# An antibody Fv against a bacterial cupin domain-containing protein

Target sequence: MTLKVDKARAPDGGAGYFDPQYVERRRLLPGVDAQLIWGERIMMGIIDIEPDAIVPWHSHPHEQCGRVLEGSAWFELKGHEKTLLVAGEHYVIPGYVPHQVTATDEGCVALDIWSPIREEYISDEIGFFSNGE

Starting Fv, with VH and VL each numbered sequentially: VH: EVQLQESGPSLVKPSQTLSLTCSVTGDSITNGLWSWIRKFPGNKLEYMGYIIRSGETGYHPSLKSRISITRDTSKNQYYLQLNSVTTEDTATYYCASGQGEVWGAGTTVTVSS VL: DIVLTQSPATLSVTPGDSVSLSCRASQSVYINLHWYQQKSHESPRLLIKYVSDLESGIPSRFSGSGSGTDFTLSINSVETEDFGMYFCQQQSLFTVTFGGGTKLEIK

Every structure described here is a model, and every effect on binding comes from a computed assessment of the interface, not from an experiment.

## CDR-H2 and the surrounding loops

The first candidate combines VH L33V/Y59F with VL F94Y, and the prediction is a large loss of binding. In the parent, VH L33 and Y59 only graze the target, whereas VL F94 rests against target L28, Y121 and G127 and forms a backbone hydrogen bond with F128. An added hydroxyl may suit that largely nonpolar site poorly, but the variant cannot be placed reliably and no single mutation can be blamed.

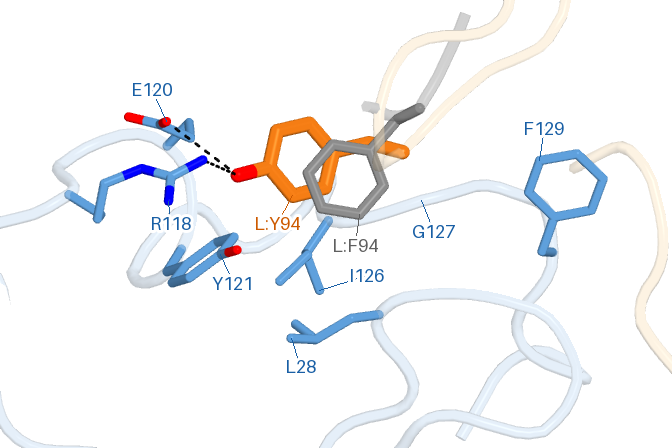
VL F94Y near target L28, Y121, G127 and F129, with the old side chain gray, the new one orange and target residues blue. Dashes in these pictures mark polar contacts in a single prediction; the description keeps to bonds found in a majority of the models.

The computed outcome of VH S54K/Q99Y with VL V96W is a steep drop in binding. VH S54 lies lightly against target P51 and D52, VH Q99 brushes P56 and W57, and VL V96 packs against F129. All three replacements are larger, so crowding is plausible, although the model offers no dependable arrangement in which to check it.

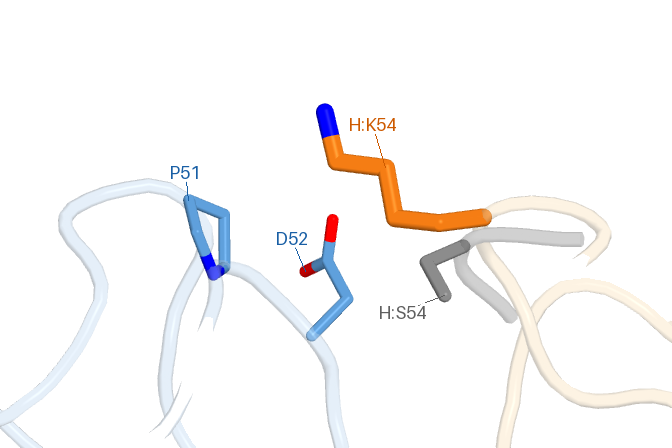
VH S54K beside target P51 and D52.

Compared with the parent, the binder carrying VH R53Y shows much lower predicted affinity. The arginine lies against target D52 and forms a salt bridge with it. Tyrosine gives up both the positive charge and the flexibility, either of which may explain why the variant finds no convincing binding mode.

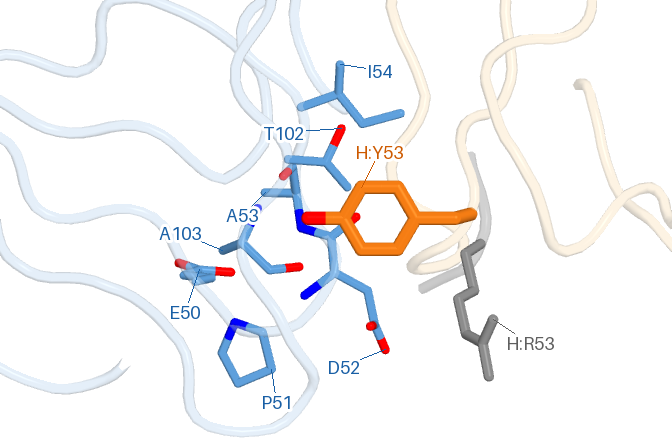
VH R53Y, overlaid on the parent's pose, near target E50, D52 and I54.

Introduced into the parent, VH I52Y produces a large loss in modelled binding. The isoleucine makes a compact hydrophobic contact with target A53 and I54. The variant's placement is uncertain, but a reasonable inference is that this spot lacks room for an aromatic ring.

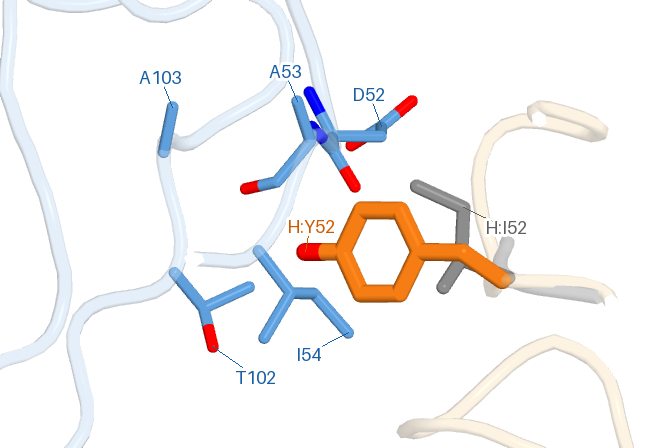
VH I52Y, overlaid on the parent's pose, near target A53 and I54.

Predicted binding by the variant with VH Y50A and VL Y30W/F94S trails far behind the parent's. Three aromatic contacts change together: VH Y50 with target F129, VL Y30 with P61, and VL F94 with L28, Y121 and G127. Removing two rings probably costs nonpolar contact, but without a trustworthy complex the effects cannot be separated.

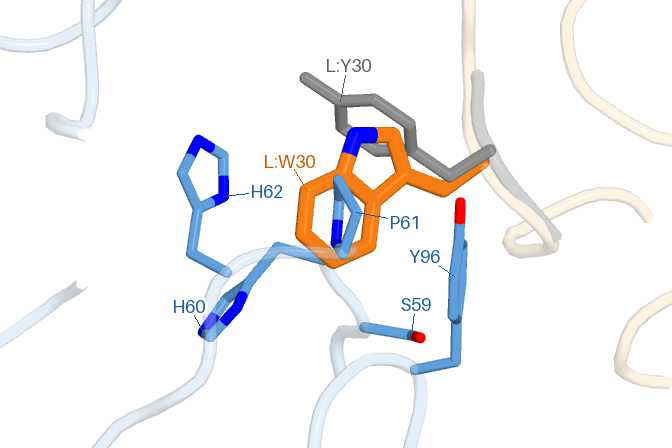
VL Y30W, overlaid on the parent's pose, near target H60, P61 and H62.

VH T57Y with VL I31T/Y50R also comes out as a heavy predicted loss. VH T57 is barely in reach of target P30 and N131, while VL I31 meets S59 and Y96 and VL Y50 meets S59 and P98. The VL mutations bring polarity and charge to these packing sites, which may contribute, though no reliable structure emerges.

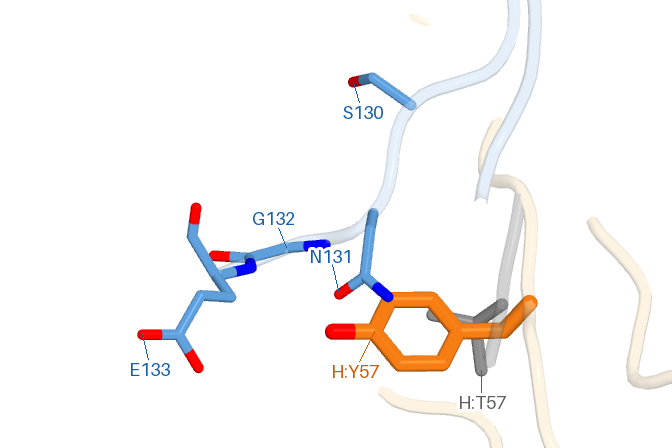
VH T57Y, overlaid on the parent's pose, near target S130, N131 and G132.

The outcome of VH Y59Q is no real change in computed binding, and the parent is kept. The tyrosine skims target F128, F129, S130 and G132, and glutamine keeps faint contact with F128 and G132. The ring evidently contributes little here.

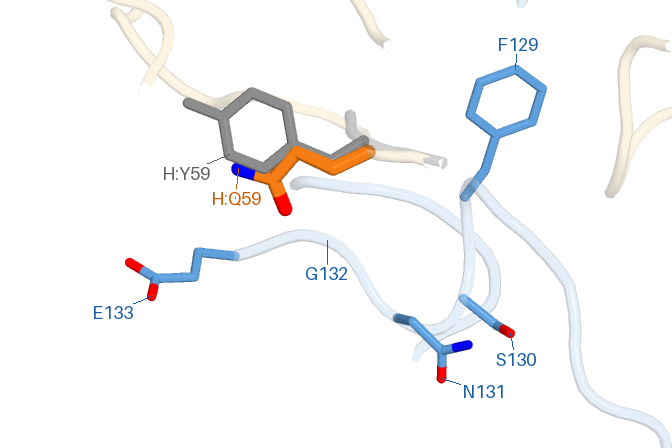
VH Y59Q beside target F129, S130 and G132.

Relative to the parent, the binder carrying VH I52R/T57P and VL Y50L shows a sharp fall in predicted affinity, with no credible pose. Arginine puts a long, charged side chain where VH I52 meets target A53 and I54, proline constrains the CDR-H2 backbone, and leucine removes the VL ring lying against target S59 and P98. Any of these could be responsible.

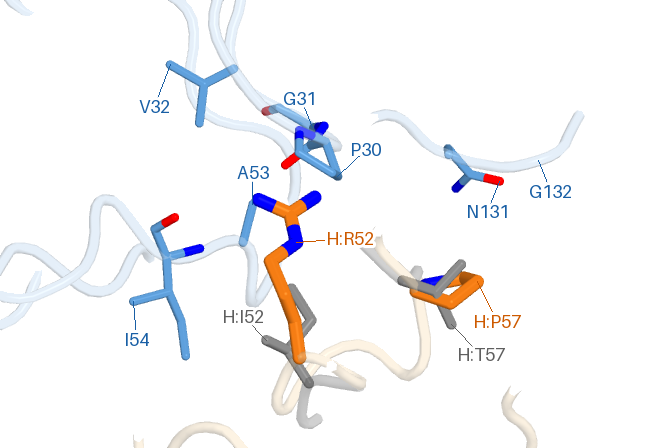
VH I52R/T57P, overlaid on the parent's pose, near target P30, A53, I54 and N131.

## The VL contact with target P61

In the parent background, VL Y30L/Y50F/V96F produces a major loss in predicted binding. The original residues contact target P61, S59 and P98, and F129, respectively. The new side chains are all hydrophobic, yet the complex is no longer modelled with confidence, suggesting that hydrophobicity cannot substitute for fit.

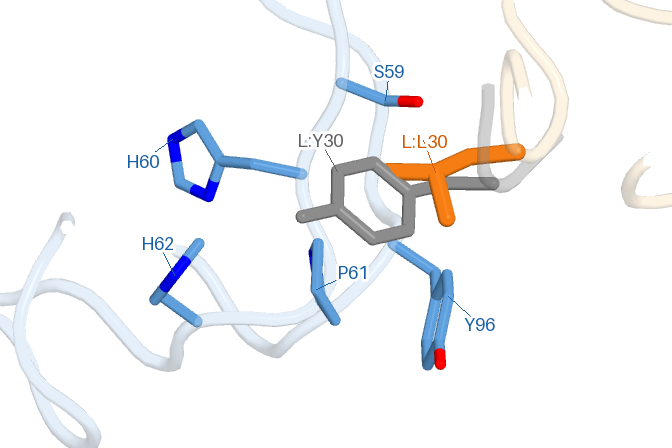
VL Y30L near target H60, P61 and H62.

Modelled binding by the VL Y30E variant falls far short of the parent's, and its orientation on the target is unresolved. This time the position is tested alone. Aromatic rings pack well against proline, so exchanging tyrosine for a carboxylate probably sacrifices a useful contact with target P61.

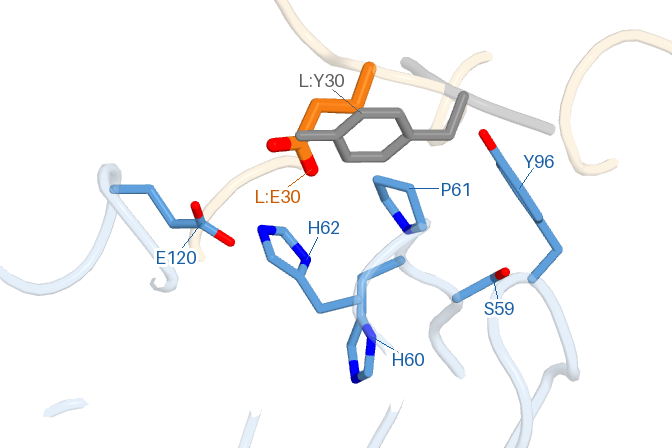
VL Y30E near target P61, H62 and E120.

## CDR-H2 beside target E50 and D52

By the model's account, VH E56L is a large gain for binding, and this candidate becomes the parent. The glutamate packs against target P30 but sits close to the like charge of target E50. Leucine only brushes P30, G31, E50 and A53, so relief of repulsion is a likelier explanation than better packing. Elsewhere, VL Y30 gains contact with target H62 and a hydrogen bond to E120, while VH R53 loses its salt bridge and VL N32 its packing against S59.

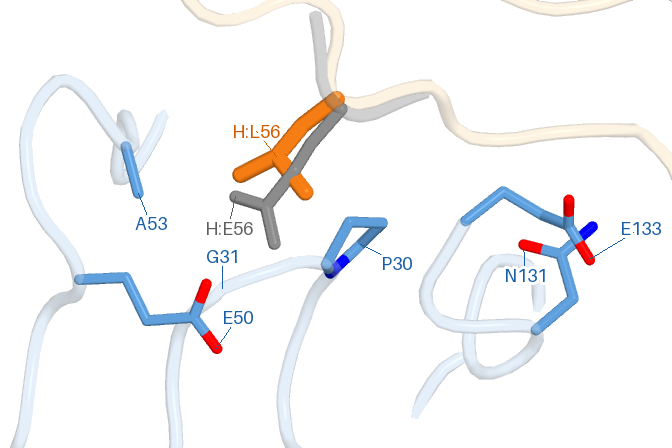
VH E56L near target P30, G31, E50 and A53.

The predicted outcome of VH R53K is a gain in binding, and the mutation is carried forward. Lysine lies against target D52 as arginine does, preserving a positive charge near the acid, although neither forms a salt bridge in this background. VL N32 regains its packing against target S59, while VH Y47 and VL V96 lose theirs against F129. These shifts do not clearly explain the improvement.

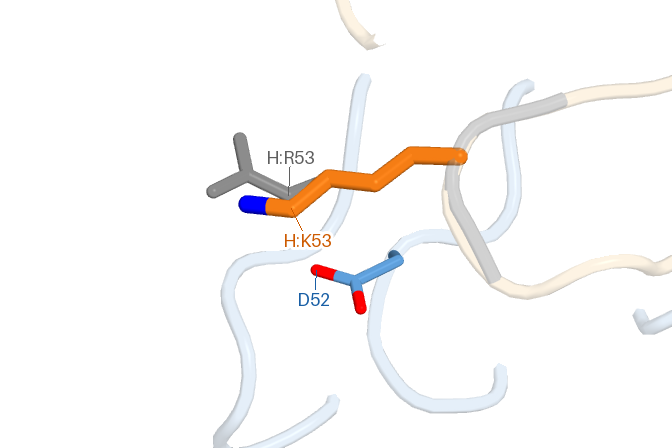
VH R53K beside target D52.

## The VL loops and CDR-H2 across the interface

Against this parent, the binder carrying VH K53F and VL S92W/L93M shows lower predicted affinity. VH F53 still touches target D52 but has no charge to complement it. VL W92 reaches target H60 and E120, where serine has no steady contact, and VL M93 trades leucine's contacts with L29 and H58 for E120 and Y121. Despite gains elsewhere, including a backbone hydrogen bond from VH Y59 to target S130, VL Y30 loses its hold on H60, H62 and E120. The tryptophan may be competing with Y30, but its effect is not isolated.

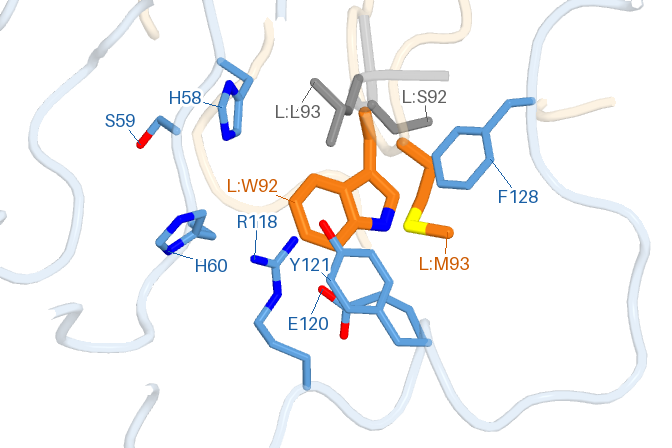
VL S92W/L93M near target H58, H60, E120 and Y121.

Placed in the parent, VL I31L produces no net change in computed binding and is not retained. Leucine keeps the contact with target Y96 but loses S59. VH Y47 and VL V96 return to target F129 as VL Y30 stops packing against E120, so the small changes may offset one another.

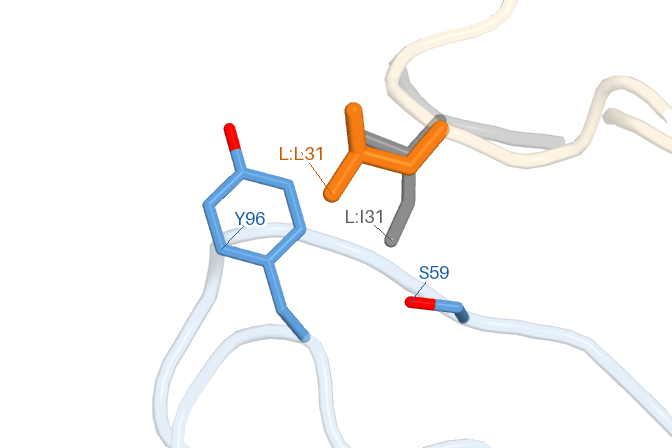
VL I31L beside target S59 and Y96.

Predicted binding by the variant with VH I52V/G58A and VL Y50W surpasses the parent's, and all three mutations are kept. VH V52 holds target I54 while releasing A53. VH A58 packs against target P30 and F129, where glycine only approaches P30 and G132. VL W50 keeps target P98 and exchanges S59 for W57, H58 and K78, as might suit its broader ring. VH Y47, Y50 and K64 also gain contacts, while VL Y30 and F94 give some up. The benefit can be assigned only to the combination.

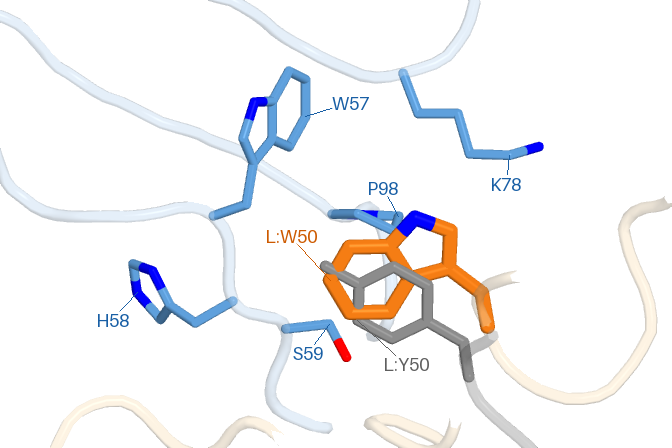
VL Y50W near target W57, H58, K78 and P98.

VL L93I appears neutral for predicted binding, so the parent stands. Isoleucine preserves leucine's contacts with target L29, H58 and Y121 and adds P56, while VH K64 loses touch with target S130. This site seems to accept either branched isomer.

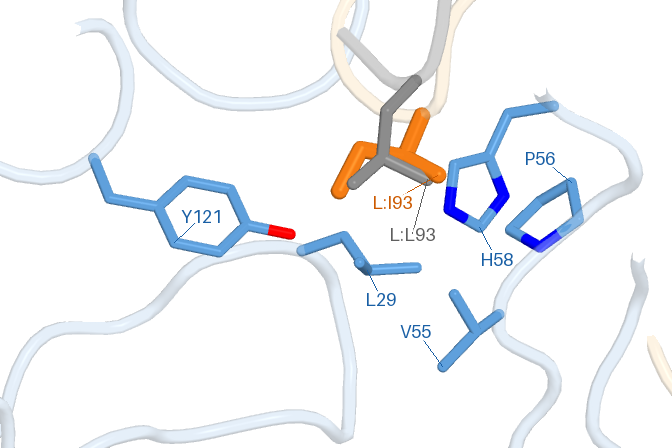
VL L93I among target L29, P56, H58 and Y121.

The modelled outcome of VH L56F is a loss of binding, and leucine stays. Phenylalanine extends the contact from target P30 to G31, E50, A53 and E133, but VH L33 loses its packing against I54. The larger ring may be poorly matched to the two glutamates, or may displace neighbouring residues. Touching more of the target is not in itself an advantage.

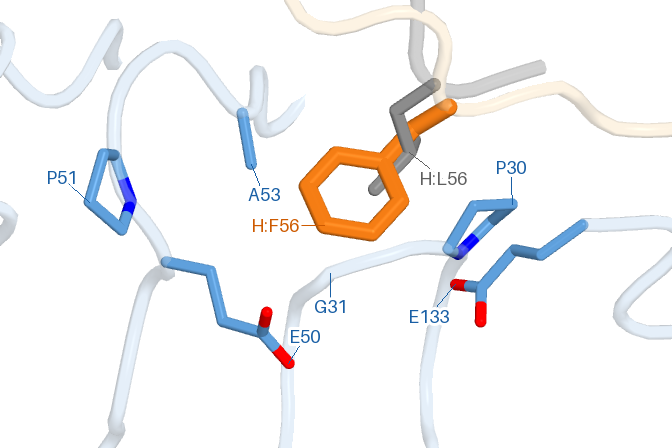
VH L56F near target P30, E50, A53 and E133.

## The complete interface

The best design carries VH I52V/R53K/E56L/G58A and VL Y50W. It has a confidently modelled interface and is predicted to bind far better than the starting Fv.

Final sequences: VH: EVQLQESGPSLVKPSQTLSLTCSVTGDSITNGLWSWIRKFPGNKLEYMGYIVKSGLTAYHPSLKSRISITRDTSKNQYYLQLNSVTTEDTATYYCASGQGEVWGAGTTVTVSS VL: DIVLTQSPATLSVTPGDSVSLSCRASQSVYINLHWYQQKSHESPRLLIKWVSDLESGIPSRFSGSGSGTDFTLSINSVETEDFGMYFCQQQSLFTVTFGGGTKLEIK

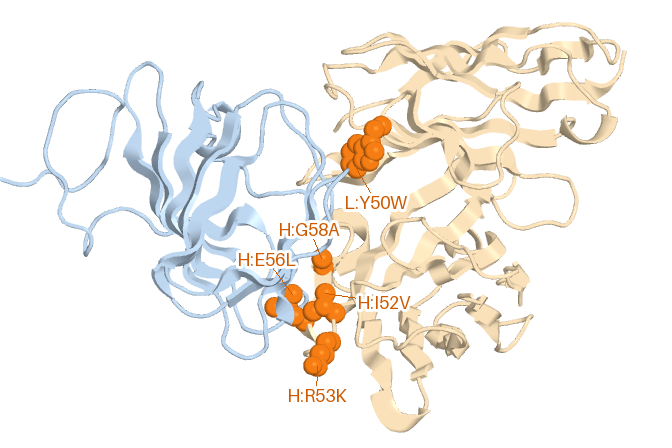
The final complex, with the target pale blue, the binder pale orange and side chains that differ from the start as orange spheres.

On VH, the predictions most clearly favor removing the negative charge at position 56, next to target E50, with leucine preferred to phenylalanine. They favor a positive residue at 53 beside target D52, lysine more than arginine, and a compact hydrophobic residue at 52 against I54. Alanine at 58 fits against target P30 and F129, while position 59 tolerates the loss of its ring.

On VL, they favor keeping Y30 against target H60 and P61 and, as part of a combination, W50 against W57, H58, K78 and P98. Positions 31 and 93 accept leucine or isoleucine. The final model also rests on VL F94, T95 and V96 around target Y121, F128 and F129, on hydrogen bonds from VL N32 and Q91 to target S59 and W57, and on a salt bridge from VL D53 to target K78, though none of these binder residues is tested alone.

The predictions argue against acids at VH 56 and VL 30, against aromatic rings at VH 52 and 53, and against adding bulk merely to reach more of the target.